# Antibody Fv variants against a putative pre-16S rRNA nuclease

The target is a putative pre-16S rRNA nuclease from Gammaproteobacteria.

Target sequence: MAALRLLLGIDYGTKQIGVAVGQAITGQARELCTLKAQNGVPDWDKVQALINEWKPDAIVVGLPLNMDGTPSDMSARAEKFSRKLNGRFGVTVYTHDERLTTFEAKGERMARGGQKGSYRDNPVDAIAAALLLQGWLDEHPELLNV

Starting Fv, with VH and VL each numbered sequentially: VH: QVQLQESGPGLVKPSETLSLTCTVSGFSVSSHYWHWVRQAPGKGLEWLGVIHGGENTFYNTPFTSRLTISVDTSKNQFSLKLSSVTAADTAVYYCARDDLFPLDHWGQGTLVTVSS VL: EIVLTQSPDFQSVTPKEKVTITCRASQSVTPLLHWYQQKPDQSPKLLIKHGSTLESGIPSRFSGSGSGTDFTLTINSLEAEDAATYYCQQSLDDPQTFGQGTKLEIK

Predicted starting complex, target first:
Amino acid sequence: MAALRLLLGIDYGTKQIGVAVGQAITGQARELCTLKAQNGVPDWDKVQALINEWKPDAIVVGLPLNMDGTPSDMSARAEKFSRKLNGRFGVTVYTHDERLTTFEAKGERMARGGQKGSYRDNPVDAIAAALLLQGWLDEHPELLNV
Amino acid sequence: QVQLQESGPGLVKPSETLSLTCTVSGFSVSSHYWHWVRQAPGKGLEWLGVIHGGENTFYNTPFTSRLTISVDTSKNQFSLKLSSVTAADTAVYYCARDDLFPLDHWGQGTLVTVSS
Amino acid sequence: EIVLTQSPDFQSVTPKEKVTITCRASQSVTPLLHWYQQKPDQSPKLLIKHGSTLESGIPSRFSGSGSGTDFTLTINSLEAEDAATYYCQQSLDDPQTFGQGTKLEIK
Repeated sequence: MAALRLLLGIDYGTKQIGVAVGQAITGQARELCTLKAQNGVPDWDKVQALINEWKPDAIVVGLPLNMDGTPSDMSARAEKFSRKLNGRFGVTVYTHDERLTTFEAKGERMARGGQKGSYRDNPVDAIAAALLLQGWLDEHPELLNV
Repeated sequence: QVQLQESGPGLVKPSETLSLTCTVSGFSVSSHYWHWVRQAPGKGLEWLGVIHGGENTFYNTPFTSRLTISVDTSKNQFSLKLSSVTAADTAVYYCARDDLFPLDHWGQGTLVTVSS
Repeated sequence: EIVLTQSPDFQSVTPKEKVTITCRASQSVTPLLHWYQQKPDQSPKLLIKHGSTLESGIPSRFSGSGSGTDFTLTINSLEAEDAATYYCQQSLDDPQTFGQGTKLEIK
């Protein structure tokens, strides 16, 4: 059984895709970057470059379900994107219910005023990716001793 | 741009508590991970622990009972307390910023001597 | 805990030589292996992050390579200012750990 040590989190959108990175043993997620997309299609070379650099054991993709838990248009697109990630790169992909995560990410961006002085910009989508990855890690405390 | 400066007493008696503060300028302490690393004279680097600005911490195993790392966001500082010190705790103590895992900015270091 | 073992502990080197320093981890640390330079009486300085990415402002004569458990720092044409102690560090697992250091001296 493969140990999960490093993960990427993805907040999928049709114009921008937020990316986060997390350590399983600390249970902590961090904002990483955003990728541009056109009608839900990113530059797949840039996605490959992220996977080559970070070598994640798995990827967590947020599912923006309807409040009653049924699929939405965006959750269906996120599910399709998850299958493309697995098919193109052979990386295990988990999905995570992210109801209300987008509102929290927007609120945190407004409260913080954005990060300055590092090579990372942390636009709202990267913050949303970190929040959903954090939520997934919080639901998997068994990973803290891997 | 980002600057870190350690401050605190340079001499601490055995069995007492070593207390240091790192003042961060050019960046918010609440938005990054912050580390303490020490180096005994003539020896290598030893990682002590990390704190996120939200006060989540992880300490190196030999220090879990003696080490406290904390943040003061109003002063843009984070701090180290190491209790029950011995001569083995004599070292240069560094604070450092974590930028997506590597430690990209380091303080100047401050020598703390544990002596009677 | 992941143990990092550097080789050599010490090397006396001539300017313009190519120098290699190795770091071996007790288990895979890919991709979170970093290299630091420490000159006498100074703080460590980040050289290479994530195995092979050169930190901004670091001369291109420095490079990093390797994956899994075996990593290498290379100085392609040593300059006198490169006399220092070099450390590898892994940040994949907590507690984070450093190698024991490699001291380079001129001549």

All structures are models, and every binding outcome is predicted from them rather than measured.

## VL Thr30→Val

Once VL Thr30→Val is made, the Fv is predicted to grip the target about as tightly as its parent, the best design so far. In CDR-L1, valine lies against target Lys55 just as threonine does, suggesting that the hydroxyl adds little. Nearby VL Leu32 loses contact with target Trp54 at no evident cost. The mutation is not kept.

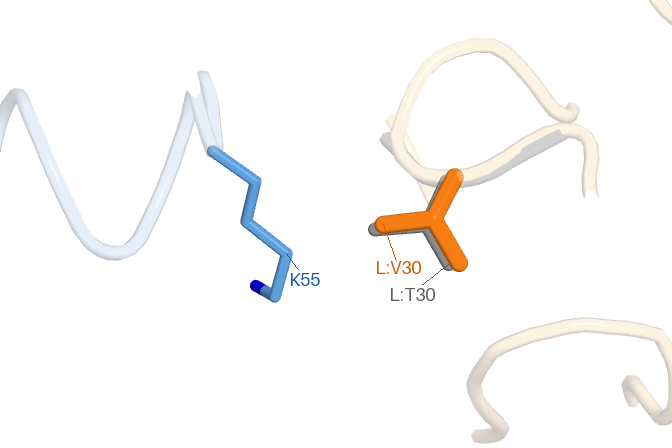
VL Thr30→Val beside target Lys55, with the old side chain gray, the new one orange and the target blue. In every panel, a dashed line is a polar contact in that particular model; only those that persist from model to model count as bonds in the text.

## VH Phe27→Ser

Under VH Phe27→Ser, predicted binding is essentially unaffected. The CDR-H1 phenylalanine rests on Lys116 in a target loop, whereas serine finds no lasting partner. That ring contact therefore appears dispensable, and the parent stands.

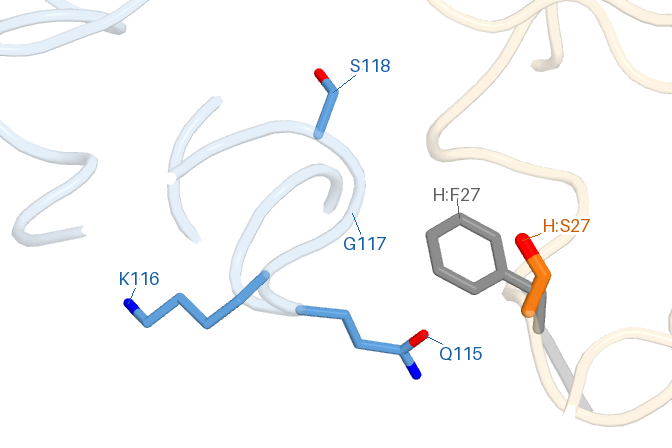
VH Phe27→Ser near target Gln115, Lys116, Gly117 and Ser118.

## VH Phe27→Tyr + VL Ser91→Arg

Relative to the parent, VH Phe27→Tyr + VL Ser91→Arg makes the Fv a poorer predicted binder. Tyrosine retains target Lys116 and also reaches Gly117. In CDR-L3, arginine preserves the backbone hydrogen bond to target Gln23 but brings positive charge close to target Arg30. VH Asn56, VH Leu100 and VL Leu32 lose their contacts with target Gln28, Leu32 and Trp54, respectively. Repulsion or crowding by arginine is a plausible cause, although this variant cannot separate the mutations. Neither is kept.

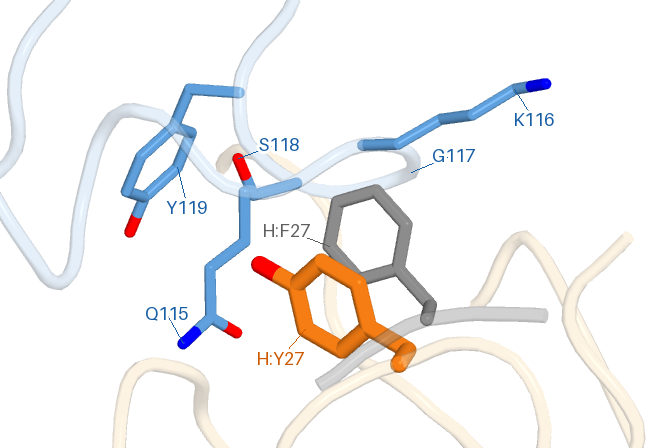
VH Phe27→Tyr beside the target segment from Gln115 to Tyr119.

## VL Ser91→Leu

With VL Ser91→Leu, the computed affinity falls. The backbone bond to target Gln23 survives, and VL Asp94 gains contact with target Ile25. However, VH Leu100 separates from target Leu32, VL Leu32 from target Trp54, and VL Leu92 from target Leu6. Since leucine is uncharged, bulk alone may be enough to disturb the surrounding packing. Serine stays.

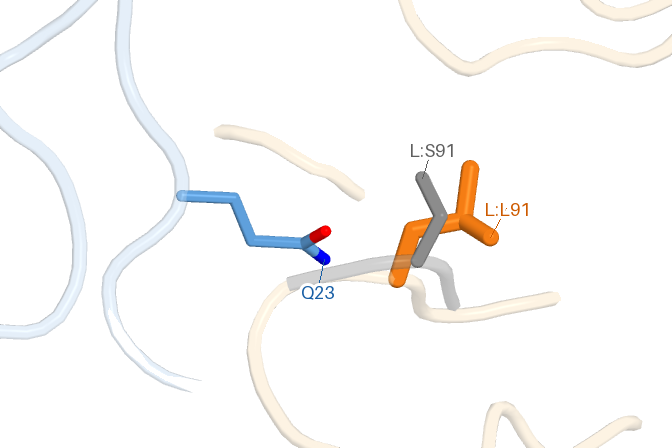
VL Ser91→Leu with target Gln23.

## VH Ser31→Asp + VH His32→Gly

VH Ser31→Asp + VH His32→Gly leaves the modelled hold on the target tighter than the parent's. Both original CDR-H1 residues only graze target Gln115. Aspartate instead lightly touches target Arg112, Gly113, Gly114 and Lys116, while glycine makes no stable contact. In CDR-H2, VH His52 settles against target Gln28 as VH Asn56 loses its hydrogen bond to that residue.

An acidic side chain may suit this basic stretch, and removing the histidine ring may let the loops readjust, but neither effect is isolated. Both mutations are carried forward.

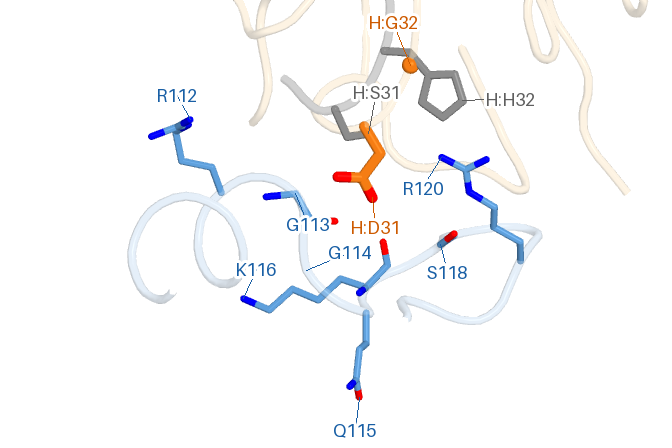
VH Ser31→Asp + VH His32→Gly near target residues including Arg112, Gln115 and Lys116.

## VL Asp93→Gly

Owing to VL Asp93→Gly, the complex is predicted to strengthen. The CDR-L3 aspartate forms a salt bridge with target Arg5, which glycine exchanges for glancing contacts with target Gln23 and Ile25. VL Asp94 shifts from target Thr26 to Ile25, and VH Phe58 now meets target Thr26. Exposed salt bridges often contribute little, and glycine's backbone freedom may permit packing that outweighs this one. The variant becomes the parent.

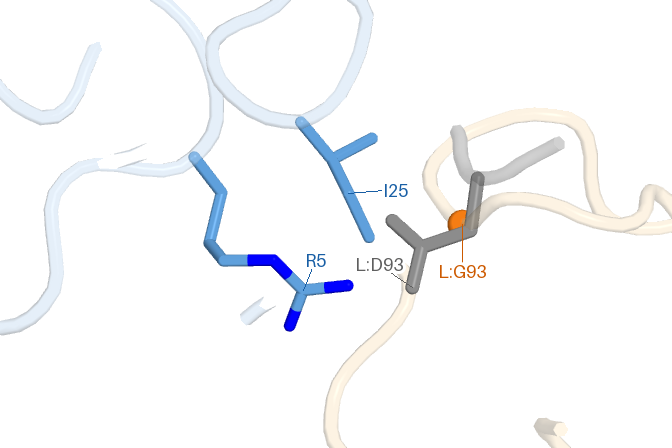
VL Asp93→Gly with target Arg5 and Ile25.

## VL Leu92→Ile

Once VL Leu92→Ile is made, the Fv is expected to hold the target about as firmly as the parent does. Either isomer sits against target Arg5 and Leu6 and bonds through its backbone to target Gln23. The position of the side-chain branch seems unimportant, and leucine is retained.

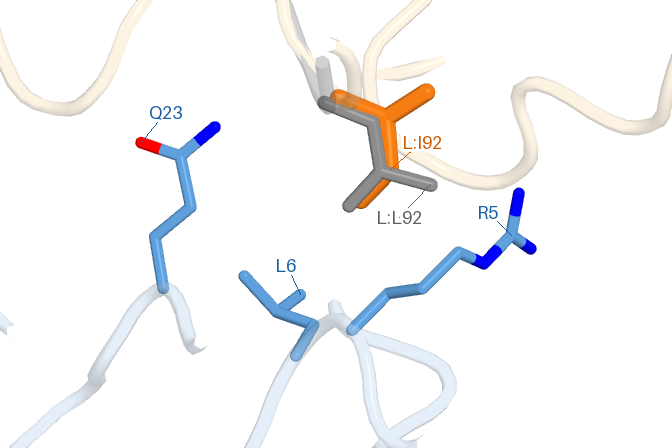
VL Leu92→Ile with target Arg5, Leu6 and Gln23.

## VH His52→Asp

Under VH His52→Asp, predicted binding is worse. In this parent the CDR-H2 histidine only brushes target Arg112, and aspartate makes a similarly faint contact with target Gln28. These contacts do not explain the loss. Histidine stays.

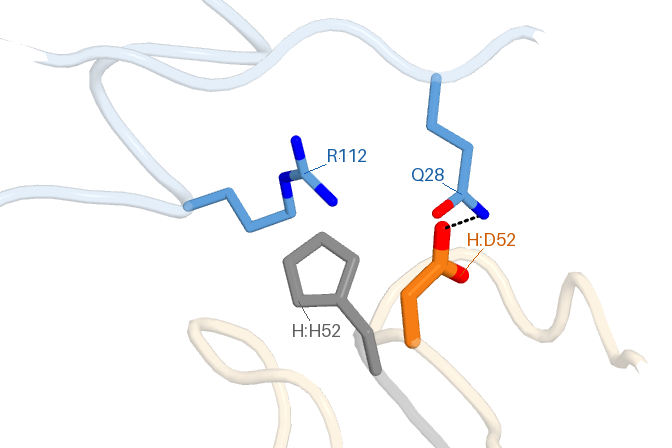
VH His52→Asp with target Gln28 and Arg112.

## VH Ser30→Thr + VL Pro31→Val

Relative to the parent, VH Ser30→Thr + VL Pro31→Val gives a roughly equivalent predicted binder. Threonine gives up serine's marginal contact with target Arg112. In CDR-L1, valine keeps proline's contact with target Trp54 but trades target Leu6 for Lys55. VL Thr30 moves from target Lys55 to Arg5 and Leu6, VL Ser28 gains packing against target Arg5, and VL Asp94 leaves target Ile25. The gains and losses may offset each other, and neither mutation is adopted.

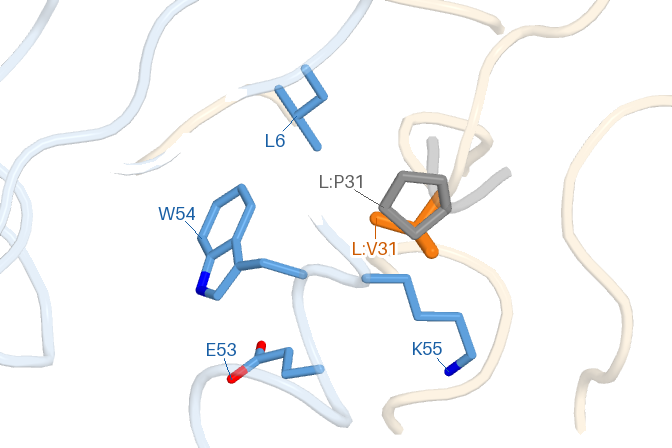
VL Pro31→Val with target Leu6, Glu53, Trp54 and Lys55.

## VL Asp94→Ile

With VL Asp94→Ile, the predicted affinity rises. Aspartate lies against target Ile25 alone, whereas isoleucine covers both Ile25 and Thr26 on this helical segment. VH His52 also gains contact with target Thr26. A branched hydrocarbon probably suits this largely nonpolar patch better than a carboxylate, which is costly to remove from water. The mutation is carried forward.

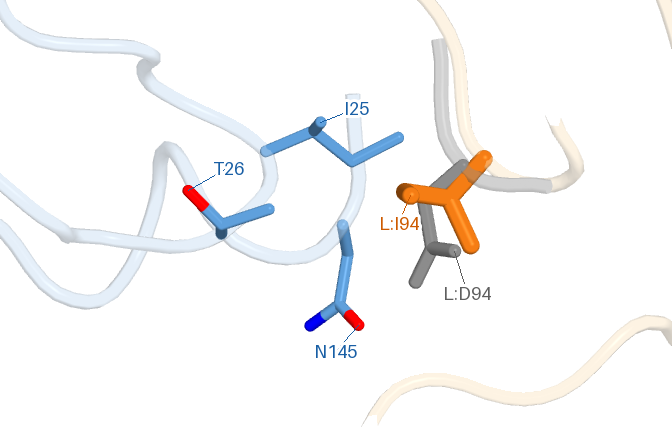
VL Asp94→Ile with target Ile25, Thr26 and Asn145.

## VH Tyr33→Phe + VL Leu32→Ile

VH Tyr33→Phe + VL Leu32→Ile leaves the computed hold on the target looser. Phenylalanine still rests on target Arg30, though without tyrosine's hydroxyl. VL Leu32 only skims target Leu6 and Trp54, while isoleucine sits squarely against Leu6. Meanwhile, VH Leu100 in CDR-H3 moves from target Trp54 to Arg30. Reduced cover of the tryptophan or loss of the hydroxyl could matter, but neither mutation can be blamed individually. The parent stands.

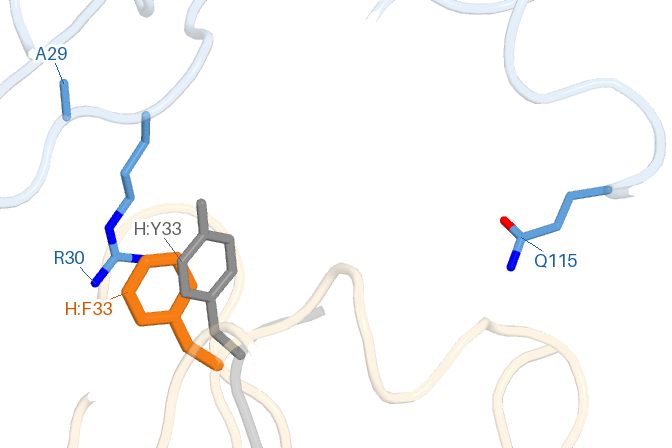
VH Tyr33→Phe with target Ala29, Arg30 and Gln115.

## VL Ser91→Arg

Owing to VL Ser91→Arg, here made alone, the modelled complex weakens. Arginine again keeps the backbone bond to target Gln23 while approaching the like-charged target Arg30. VH Leu100 shifts from target Trp54 to Arg30, and VH His52 leaves target Thr26. Because leucine is also unfavorable here, limited space is the simplest shared explanation, with repulsion a possible added cost for arginine. Serine is retained.

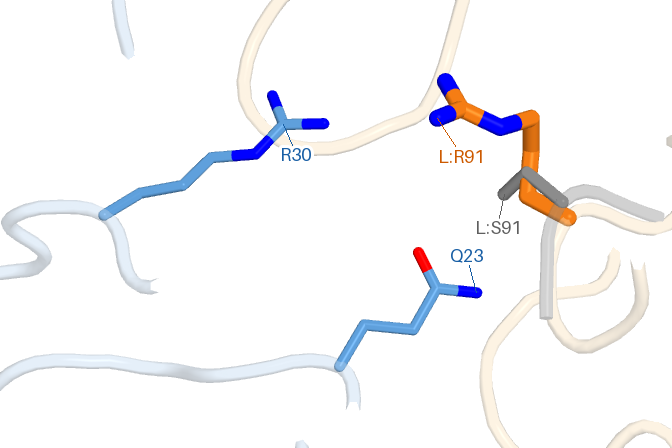
VL Ser91→Arg with target Gln23 and Arg30.

## VL Leu92→Ile in the VL Ile94 background

Once VL Leu92→Ile is made in this newer parent, the predicted grip is again about the same. Both residues contact target Arg5 and keep the backbone bond to target Gln23. VH Leu100 gains target Arg30, VH Phe101 gains target Leu6, and VL Ser28 adds a hydrogen bond to target Arg5. The added contacts bring no clear benefit, and the mutation is not kept.

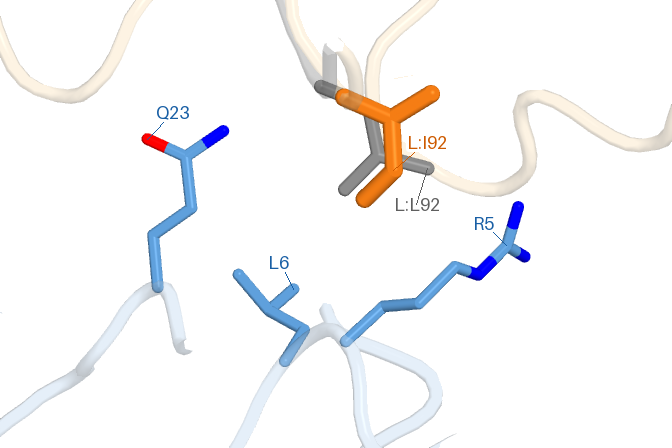
VL Leu92→Ile beside target Arg5, Leu6 and Gln23.

## VH Phe27→Tyr

Under VH Phe27→Tyr alone, computed binding is largely unchanged. Tyrosine fails to maintain phenylalanine's contact with target Lys116, again suggesting that this contact matters little. Although the parent differs, the result also points to VL Arg91 as the liability in the earlier pairing. Phenylalanine stays.

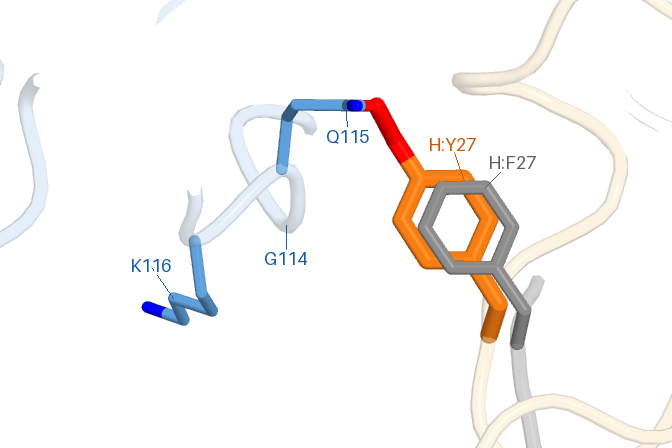
VH Phe27→Tyr near target Gly114, Gln115 and Lys116.

## VH Phe27→Pro

Relative to the parent, VH Phe27→Pro yields a comparable predicted binder. Proline loses target Lys116 and has no persistent contact in its place. Elsewhere, VH Leu100 gains target Arg30 and VH His52 loses target Thr26. The position appears to tolerate even a constrained backbone, but the parent is unchanged.

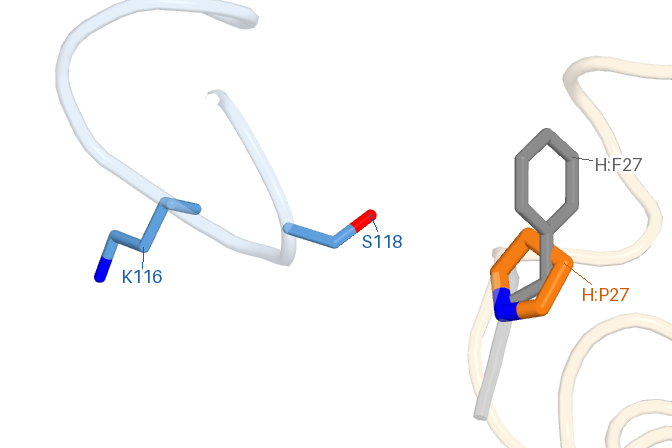
VH Phe27→Pro near target Lys116 and Ser118.

## VL Pro31→Asp

With VL Pro31→Asp, the predicted affinity falls sharply. Proline nestles against target Leu6 and Trp54, but the variant cannot be placed reliably on the target, so its contacts are unknown. A charge on this hydrophobic patch, close to target Glu53, is probably unfavorable. The earlier tolerance of valine, albeit in a double mutant, suggests that nonpolar character matters more than the proline ring itself. Proline is retained.

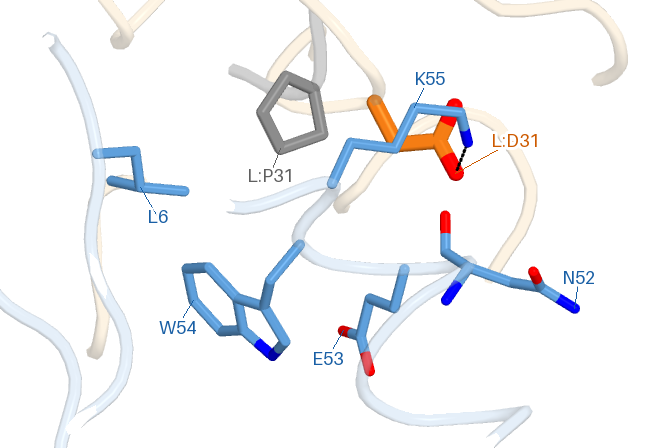
VL Pro31→Asp with target Leu6, Asn52, Glu53, Trp54 and Lys55.

## VL Leu92→Asp

VL Leu92→Asp leaves the expected hold on the target much as it was. Aspartate replaces leucine's packing against target Arg5 with a salt bridge and loses the backbone bond to target Gln23. VL Thr30 takes over from VL Ser28 in forming a backbone hydrogen bond with target Arg5, VL Thr53 bonds to target Glu53, and VL Ile94 loses target Thr26. The new polar contacts seem only to compensate for those lost, and the mutation is not adopted.

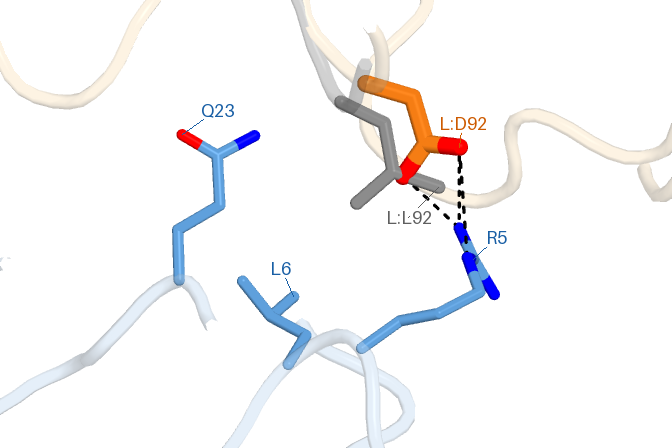
VL Leu92→Asp with target Arg5, Leu6 and Gln23.

## VH Ser31→Asp + VH His32→Gly + VL Asp93→Gly + VL Asp94→Ile

The best design of the series carries these four mutations. It is predicted to bind far better than the starting Fv, and its interface is modelled with confidence.

Final Fv: VH: QVQLQESGPGLVKPSETLSLTCTVSGFSVSDGYWHWVRQAPGKGLEWLGVIHGGENTFYNTPFTSRLTISVDTSKNQFSLKLSSVTAADTAVYYCARDDLFPLDHWGQGTLVTVSS VL: EIVLTQSPDFQSVTPKEKVTITCRASQSVTPLLHWYQQKPDQSPKLLIKHGSTLESGIPSRFSGSGSGTDFTLTINSLEAEDAATYYCQQSLGIPQTFGQGTKLEIK

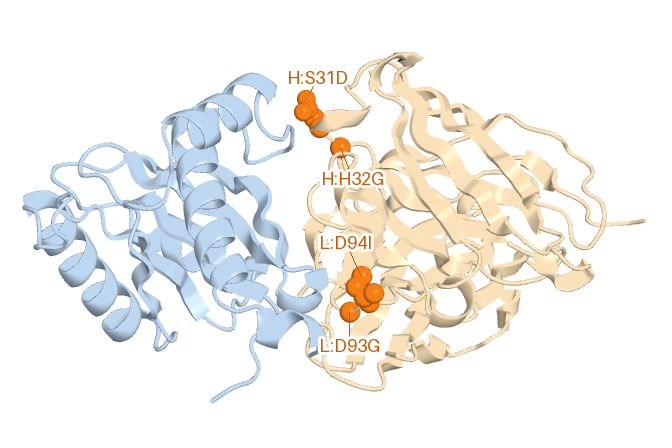
The final complex, with the target pale blue, the Fv pale orange and the side chains that differ from the start as orange spheres.

The predictions favor a nonpolar center around target Trp54. VH Leu100 covers target Leu32 and Trp54, VH Phe101 spans target Val21, Gln23, Arg30 and Trp54, and VL Pro31 meets target Leu6 and Trp54. Around them, target Arg30 pairs with VH Asp98 and lies against VH Tyr33, while VL His50 touches target Trp54 and bonds to Glu53. The backbones of VL Ser91 and Leu92 bond to target Gln23. The roles of CDR-H3 and VL His50 rest on modelled contacts alone, as neither is mutated.

Among the varied positions, the models favor a compact nonpolar residue at VL 31, a small one at VL 91, glycine at VL 93 and a hydrophobic side chain at VL 94, facing target Ile25 and Thr26. In VH they favor Asp31 together with Gly32 near the target's basic stretch, and histidine over aspartate at position 52. VH 27, VL 30 and VL 92 accept the substitutions tried without predicted gain. The changes to avoid, by these predictions, are bulk at VL 91, the pairing of VH Phe33 with VL Ile32 and, above all, an acidic residue at VL 31.